# Nanobody design against a bacterial C-terminal sorting domain

The site on this target asks a binder to cover hydrophobic side chains spread across β-strands and loops, while accommodating the charged residues and backbone polar groups among them. Burying nonpolar surface is generally favorable, but a polar group that loses its water needs a new partner.

The target is a secretion system C-terminal sorting domain-containing protein from an Ignavibacteriota bacterium, and the binder is a 122-residue nanobody. All structures and outcomes here come from computation, with no experimental measurement.

Target sequence: MKNLITSVEQIDNIPVDFSLKQNYPNPFNPSTTIEYSIPSRNHVTLKVYDVLGKEVTTLVSDTKPSGNYQVSFDANNLSSGVYFYRIIAGNFQEVRKMILSK

Starting nanobody: QVQLVESGGGLVQAGASLRLSCAASGSSLLDNVVVMGWYRQAPGKQRELVAAIDVEVGFKNYADSVKGRFTISRDRAKNMVYLQMNSLKPEDTAVYYCNFARMVGGRLQSSWGQGTQVTVSS

Here is the predicted structure of the unmutated complex.
Amino acid sequence: MKNLITSVEQIDNIPVDFSLKQNYPNPFNPSTTIEYSIPSRNHVTLKVYDVLGKEVTTLVSDTKPSGNYQVSFDANNLSSGVYFYRIIAGNFQEVRKMILSK
Amino acid sequence: QVQLVESGGGLVQAGASLRLSCAASGSSLLDNVVVMGWYRQAPGKQRELVAAIDVEVGFKNYADSVKGRFTISRDRAKNMVYLQMNSLKPEDTAVYYCNFARMVGGRLQSSWGQGTQVTVSS
Repeated sequence: MKNLITSVEQIDNIPVDFSLKQNYPNPFNPSTTIEYSIPSRNHVTLKVYDVLGKEVTTLVSDTKPSGNYQVSFDANNLSSGVYFYRIIAGNFQEVRKMILSK
Repeated sequence: QVQLVESGGGLVQAGASLRLSCAASGSSLLDNVVVMGWYRQAPGKQRELVAAIDVEVGFKNYADSVKGRFTISRDRAKNMVYLQMNSLKPEDTAVYYCNFARMVGGRLQSSWGQGTQVTVSS
């Protein structure tokens, strides 16, 4: 079974608001970084979807303290195309588009 | 809501070409569109992606089975999306659906057309 390799790293400063940033690089091949911020302890899910809304993978599903975070996403076993990533943390929800260009 | 109408389907022989068109109405809602695409569903099979184009930079992606034969394009001024289908094979027989994916309130929502039948005979 081939795993999508991810890593999560907390960045220093304490954020004021929730945020989900645009992945970089974008387009990407095959790895990209997604940054998000939560101002208070929350259960966070960060998932990747295809253009039909079908879940491709889960990058984060865990309770996190307040902070700024980075997640590495490796899409080696996915086809080139448009994908979406969505964060849910309490009442905060946001989705962004990313482009895998192999 | 956004309403989508497909046209251009029909019955053709293998090797022929067809051009599908999708017209969108409800122009104020089109500001939130992030991806336009064509999907197809053959009898007894799940609906599958054929081609998609992202609105922002125009990146195009295709199913492996249609690469080199099909081309997606759009006309921004007319809110039209097209699928040029060349070198058609019997395996391409399906109902073809247009889809506009919109970002509304931080959620991805799809609008679908009614579909247009493409039948490719050997």

Residues are numbered sequentially along each chain, not by an antibody scheme. In the starting model, the binder's CDR1 lies against target Val82, Phe84 and Lys97, and its CDR2 meets Gly81, Lys97 and Ile99. CDR3 covers target Phe84 and Val95, while the framework rests on the loop bearing Val51 and Leu52. Each variant is made from the best design so far and compared with it. Mutations always refer to the binder.

## 1. Asp54Leu and Gly106Ala

Together, Asp54Leu in CDR2 and Gly106Ala in CDR3 lower the predicted affinity. Binder Asp54 lies against target Lys97 and forms a salt bridge with it, while Gly106 only grazes target Arg86 and Val95.

The variant cannot be placed reliably on the target, so its contacts are unknown. Leucine cannot pair with a lysine's charge, and alanine restricts backbone conformations open to glycine. Either could be responsible, and the starting design stays.

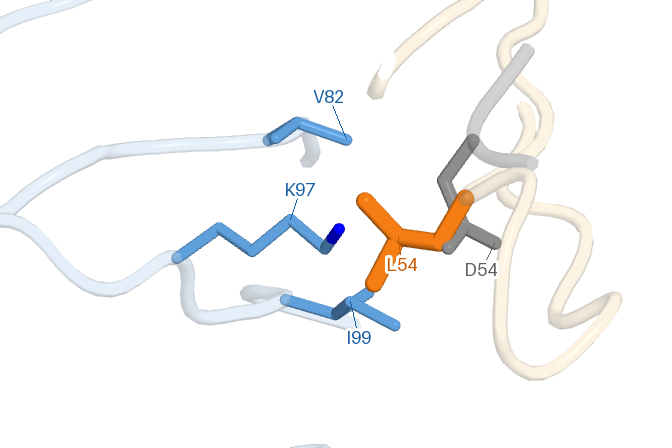
Asp54Leu beside target Val82, Lys97 and Ile99, with the old side chain in gray, the new one in orange and target residues in blue. Here and below, any dashes link polar atoms that lie close in one sampled model; a bond that most other predictions lack is treated as absent in the text.

## 2. Arg107Leu

The predicted effect of Arg107Leu is that binding stays about the same. In CDR3, binder Arg107 sits close to the like charge of target Arg86. Leucine removes that charge but only brushes target Arg86 and Gln93. Any repulsion may be mild to begin with, and the new side chain adds little packing. Arg107 is kept.

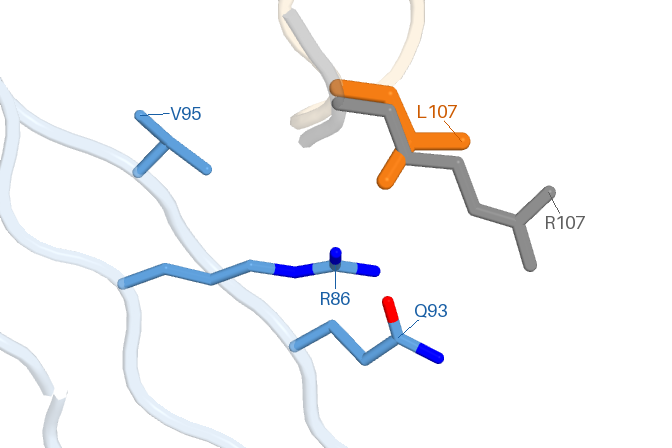
Arg107Leu with target Arg86, Gln93 and Val95.

## 3. Asp54Glu and Asn61Arg

Predicted affinity declines with the CDR2 pair Asp54Glu and Asn61Arg. Beforehand, binder Asp54 pairs with target Lys97, and Asn61 rests against target Gly81. The variant yields no dependable model of the complex.

Glutamate keeps the negative charge but carries it farther out, and arginine is much longer than asparagine. One or both may fit poorly, but their effects cannot be separated. Neither is kept.

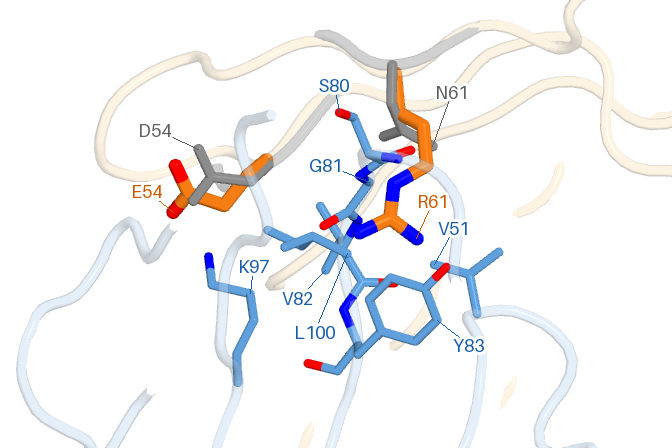
Asn61Arg and Asp54Glu, with the variant laid onto the earlier design's pose, near target Val51, Ser80, Gly81, Val82, Tyr83, Lys97 and Leu100.

## 4. Ala101Lys

With Ala101Lys in place, the target is predicted to be engaged far better than by the best design so far. Binder Ala101, in CDR3, has no consistent contact with the target. Lysine reaches target Val51 and Phe84 and hydrogen-bonds to the Val51 backbone. Its two parts plausibly suit this spot, with the hydrocarbon stem covering nonpolar surface and the amino tip serving a backbone carbonyl.

Other contacts shift too. Binder Gly106 gains a backbone-to-backbone hydrogen bond with target Val95, Arg107 hydrogen-bonds to target Gln93, and Asp54 meets target Ile99. Packing is lost between binder Val34 and target Phe84, binder Val35 and target Val82, and binder Trp112 and target Leu52. Lys101 is carried forward.

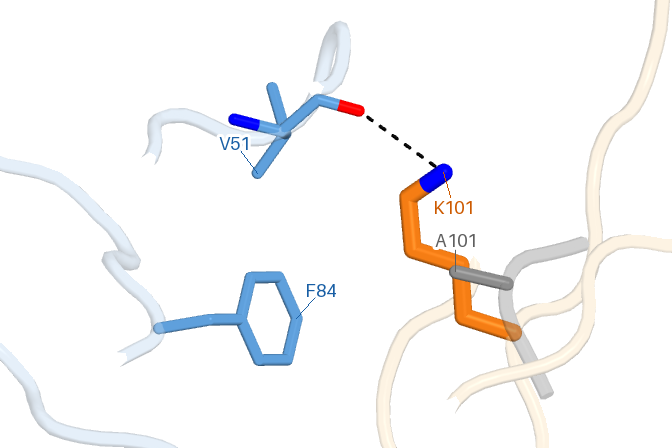
Ala101Lys with target Val51 and Phe84.

## 5. Val55Ala and Met103Ile

The binder with Val55Ala and Met103Ile is predicted to outbind the best design so far. Position 55, in CDR2, hardly meets target Lys97 as either valine or alanine. In CDR3, binder Met103 lies against target Val95, and isoleucine extends that contact to Arg96. Binder Val34 and Val35 also recover their packing against target Phe84 and Val82, respectively.

A branched, less flexible side chain may sit well on this strand, but neither mutation is tested alone, so the gain belongs to the pair. Both are carried forward.

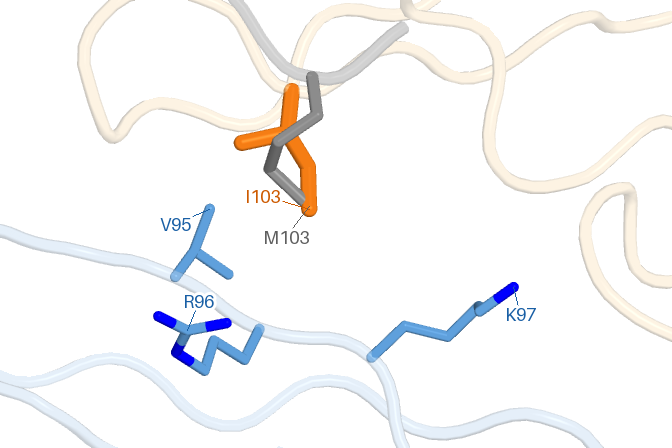
Met103Ile with target Val95, Arg96 and Lys97.

## 6. Phe59Val

Phe59Val lowers this binder's predicted affinity. The CDR2 ring of Phe59 spans target Gly81, Ile99 and Ser101. Valine still touches Gly81 and Ile99 but no longer reaches Ser101. In the framework, binder Leu49 gains contact with target Leu52, while Tyr39 loses its packing on Val51.

Valine is still hydrophobic, so the loss suggests that the breadth of the ring matters. Phe59 stays.

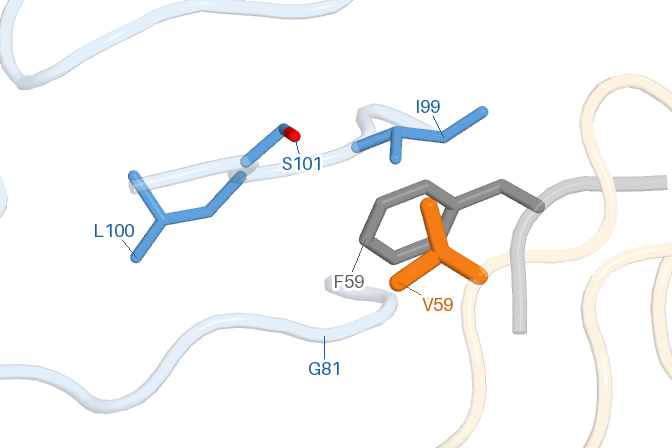
Phe59Val with target Gly81, Ile99, Leu100 and Ser101.

## 7. Lys101Ala

The predicted effect of Lys101Ala is much weaker binding. Returning to alanine removes the hydrogen bond to the target's Val51 backbone and the packing against Val51 and Phe84, with nothing steady in their place.

The reversal shows that the modelled benefit of lysine persists alongside Ala55 and Ile103, though it does not tell us whether the stem or the tip contributes more. Lys101 stays.

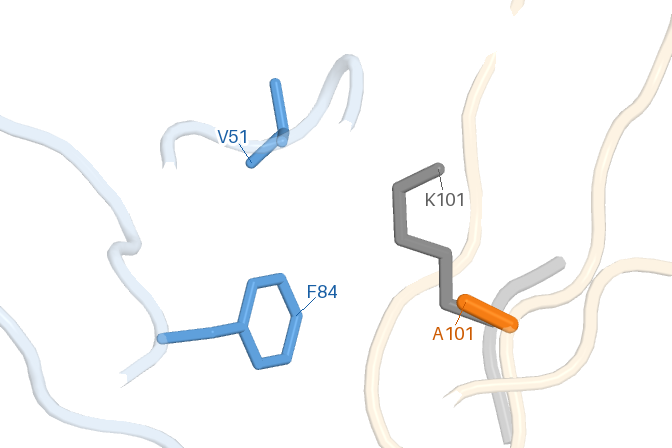
Lys101Ala with target Val51 and Phe84.

## 8. Val35Ala

Val35Ala brings a large decline in predicted affinity. Binder Val35, in CDR1, packs against target Val82, whereas alanine makes only a glancing contact with Phe84. Binder Val34 also loses its packing on target Lys97.

Binder Asp54 gains packing on Lys97, and Gly106 gains a backbone hydrogen bond to target Arg86, but these do not compensate. Removing valine's methyl groups probably leaves the hydrophobic center underfilled. Val35 stays.

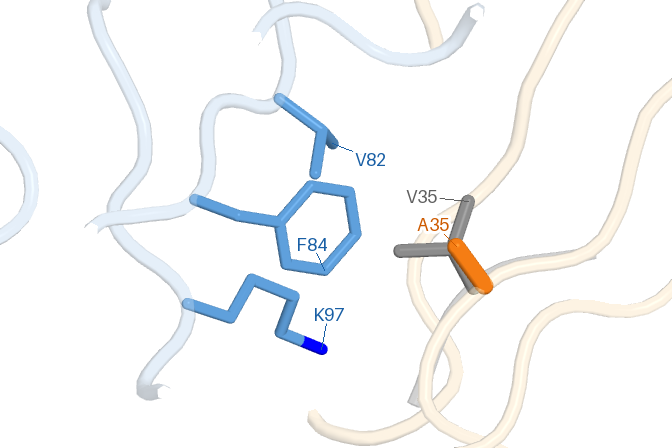
Val35Ala with target Val82, Phe84 and Lys97.

## 9. Val34Phe

With Val34Phe in place, the target is expected to be engaged far worse than by the best design so far. Binder Val34, in CDR1, sits against target Phe84 and Lys97 and hydrogen-bonds to Lys97 through its backbone.

No reliable binding arrangement emerges with phenylalanine. The ring may be too large for a position whose backbone approaches the target so closely, although no contacts are available to confirm this. Val34 stays.

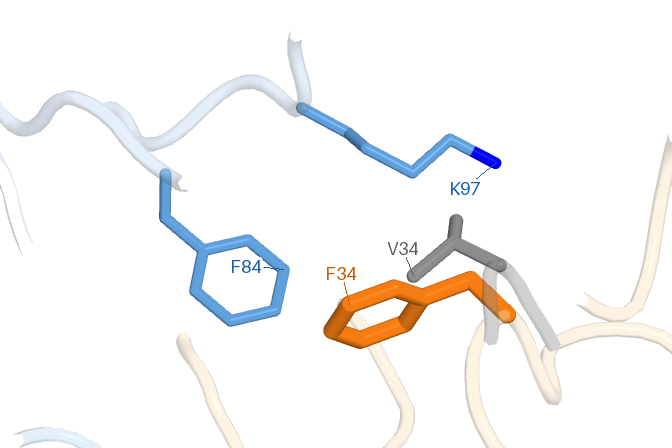
Val34Phe with target Phe84 and Lys97.

## 10. Leu108Trp

The binder with Leu108Trp falls far short of the best design so far in predicted binding. Binder Leu108, in CDR3, lies against target Phe84. Tryptophan keeps that contact and adds target Tyr49 and Val95, while binder Ile103 also comes against Phe84.

The contacts alone do not explain the loss. The rigid indole may strain the loop, and in any case touching more of the target does not guarantee a better fit. Leu108 stays.

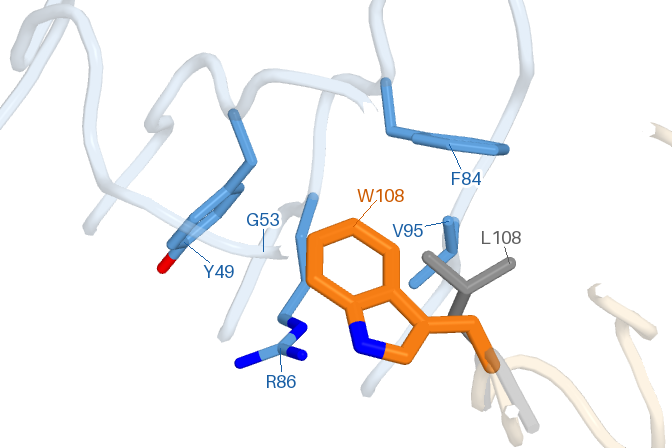
Leu108Trp with target Tyr49, Gly53, Phe84, Arg86 and Val95.

## 11. Asn61Tyr

Asn61Tyr sharply lowers the predicted affinity. Binder Asn61 rests on target Gly81, but tyrosine finds no lasting contact. Packing also disappears between binder Val34 and target Lys97, binder Val35 and target Val82, and binder Tyr39 and target Val51.

Losses this widespread suggest that the ring fits poorly beside Gly81 and unsettles the wider interface. Asn61 is retained.

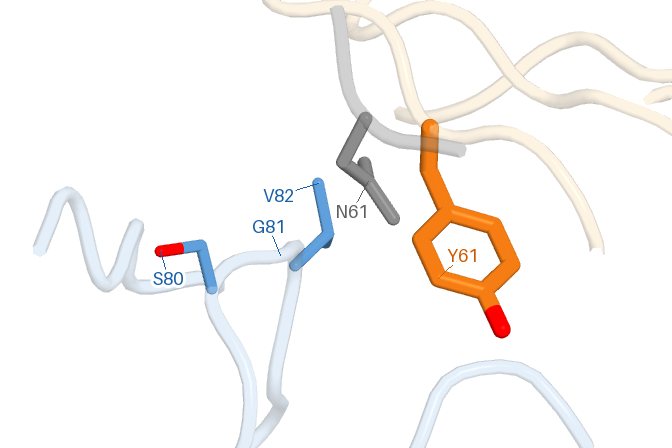
Asn61Tyr with target Ser80, Gly81 and Val82.

## 12. Asn61Gln

The predicted effect of Asn61Gln is stronger binding. Glutamine preserves the contact with target Gly81 and adds a hydrogen bond to the backbone of target Val82, although binder Val34 loses its packing on target Lys97.

The extra methylene appears to bring the amide within reach of the backbone while keeping the side chain slender and flexible. Gln61 is carried forward.

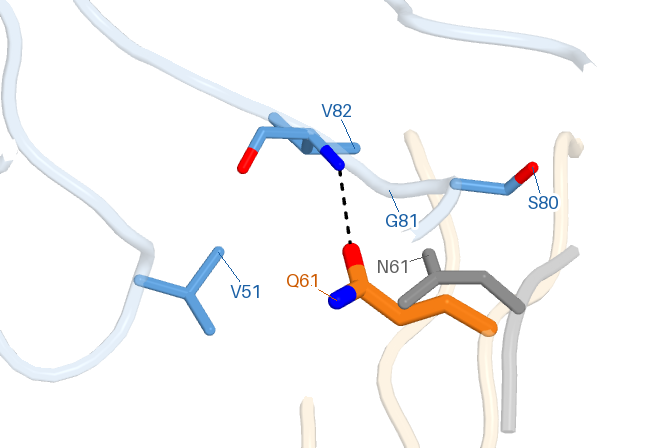
Asn61Gln with target Val51, Ser80, Gly81 and Val82.

## 13. Leu108Asn

Predicted affinity declines with Leu108Asn. Asparagine still lies against target Phe84, as leucine does, and binder Ile103 gains contact with the same ring.

The two side chains are similar in shape, so polarity is the likelier cause. An amide pressed against an aromatic surface gives up water, and here it gains no hydrogen bond to the target in return. Leu108 stays.

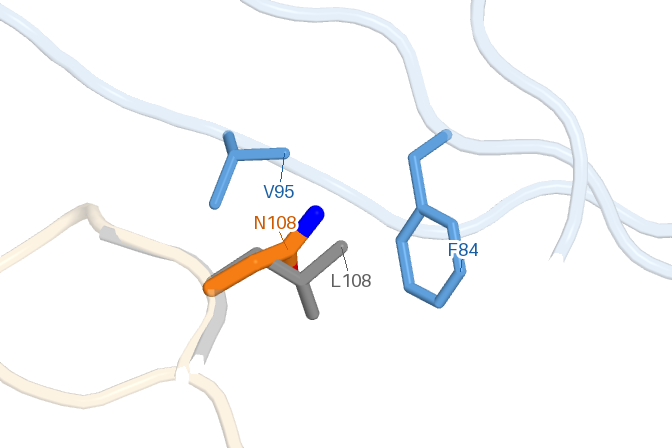
Leu108Asn with target Phe84 and Val95.

## 14. Leu108Ile

With Leu108Ile in place, the target is predicted to be engaged about as well as by the best design so far. Isoleucine keeps the contact with target Phe84 and adds Val95. Binder Gly106 trades its backbone hydrogen bond with target Val95 for one with Arg86, and binder Arg107 loses its bond to target Gln93.

These changes may offset each other. Taken with the tryptophan and asparagine variants, the result suggests that this position suits a medium-sized aliphatic side chain. With no clear gain, Leu108 is kept.

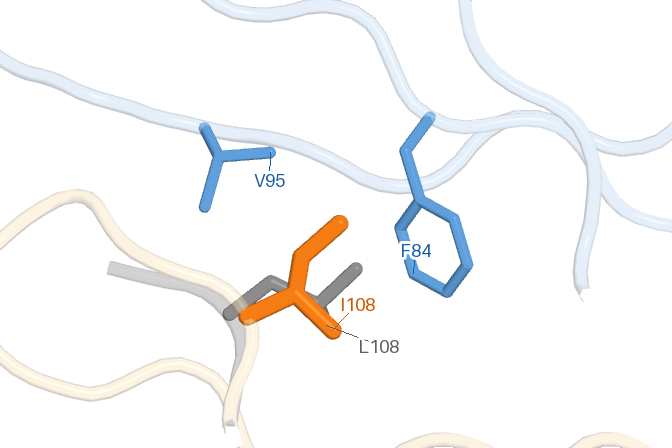
Leu108Ile with target Phe84 and Val95.

## 15. Asp54Gly and Leu108Ala

The binder with Asp54Gly and Leu108Ala is predicted to underperform the best design so far by a wide margin. Binder Asp54 supplies the salt bridge to target Lys97 and contact with Ile99, while Leu108 covers target Phe84. The variant's position on the target cannot be modelled with confidence.

Both mutations strip away interacting side chains, so the loss cannot be assigned to either alone. Neither is kept.

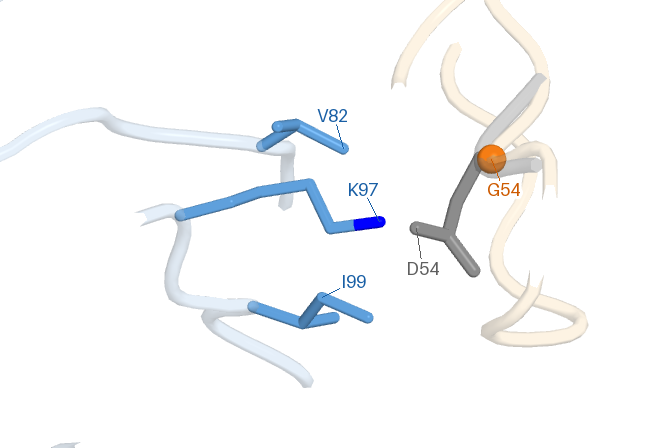
Asp54Gly, with the variant laid onto the earlier design's pose, near target Val82, Lys97 and Ile99.

## 16. Phe59Arg

Phe59Arg lowers the predicted affinity. Arginine touches and hydrogen-bonds to target Ser101, but gives up the contacts that binder Phe59 makes with target Gly81 and Ile99.

The new polar bond apparently does not repay the lost packing. Valine and arginine each cover only part of the patch that phenylalanine spans, which could explain why both fall short. Phe59 stays.

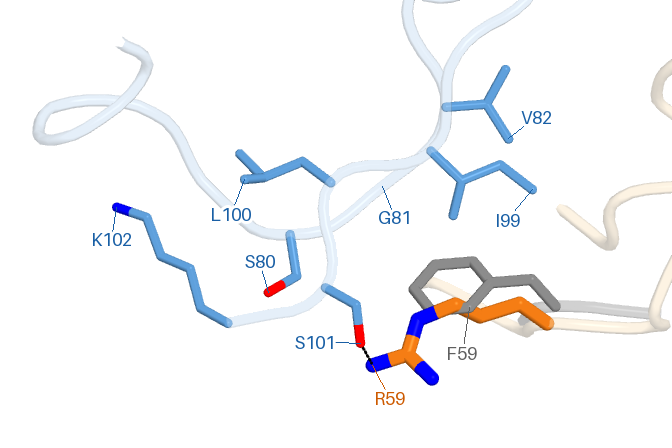
Phe59Arg with target Ser80, Gly81, Val82, Ile99, Leu100, Ser101 and Lys102.

## 17. Gln61His

The expected effect of Gln61His is much weaker binding. Histidine packs against target Gly81 and Val82 but lacks glutamine's hydrogen bond to the Val82 backbone.

Asparagine also lacks that bond, so its absence may not be the whole explanation. The large losses with both histidine and tyrosine suggest that a rigid ring is awkward here. Gln61 stays.

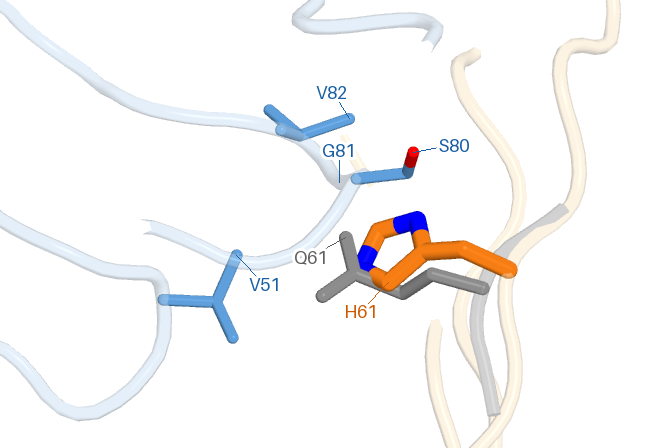
Gln61His with target Val51, Ser80, Gly81 and Val82.

## The resulting design

The best design overall is variant 12, carrying Val55Ala, Asn61Gln, Ala101Lys and Met103Ile. It is predicted to bind far better than the starting nanobody, and its interface is modelled with confidence.

Final nanobody: QVQLVESGGGLVQAGASLRLSCAASGSSLLDNVVVMGWYRQAPGKQRELVAAIDAEVGFKQYADSVKGRFTISRDRAKNMVYLQMNSLKPEDTAVYYCNFKRIVGGRLQSSWGQGTQVTVSS

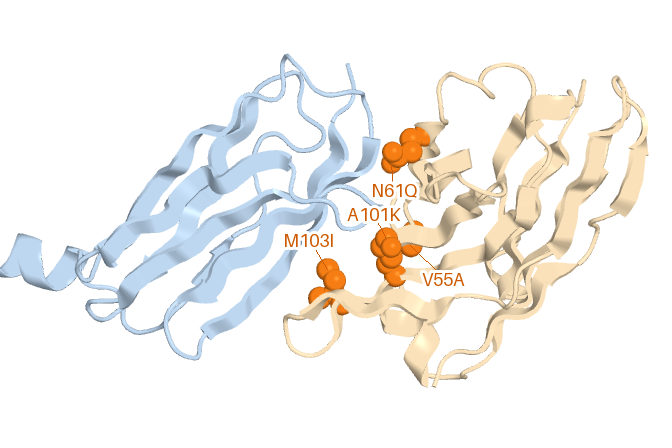
The whole final complex, with the target in pale blue, the binder in pale orange and the side chains that differ from the start as orange spheres.

## What this target wants from a binder

The predictions favor closely sized hydrophobic side chains over target Val82 and Phe84: valine at binder positions 34 and 35, and leucine or isoleucine at 108. They also favor the broad ring of binder Phe59 across target Gly81, Ile99 and Ser101. Binder Ile103 covers target Val95 and Arg96, though its predicted benefit is seen only together with Ala55.

The clearest modelled gains from single mutations come from flexible polar side chains that reach the target's backbone. Binder Lys101 bonds to target Val51 while packing on Val51 and Phe84, and binder Gln61 bonds to target Val82. In the final model, framework Tyr39 and Leu49 also hold the target's Val51–Leu52 loop, though neither is varied.

Binder Asp54 is worth preserving for its salt bridge to target Lys97. Every variant that replaces it is predicted to bind worse, but each also carries a second mutation. Position 107 looks more tolerant, with leucine matching arginine in the starting design.

The predictions disfavor the rings tried at binder positions 34, 61 and 108, alanine at 35 or 101, a polar amide at 108, and side chains at 59 that cover only part of the patch. Additional contacts are no assurance of better predicted binding unless the side chain's size and polarity also suit its place.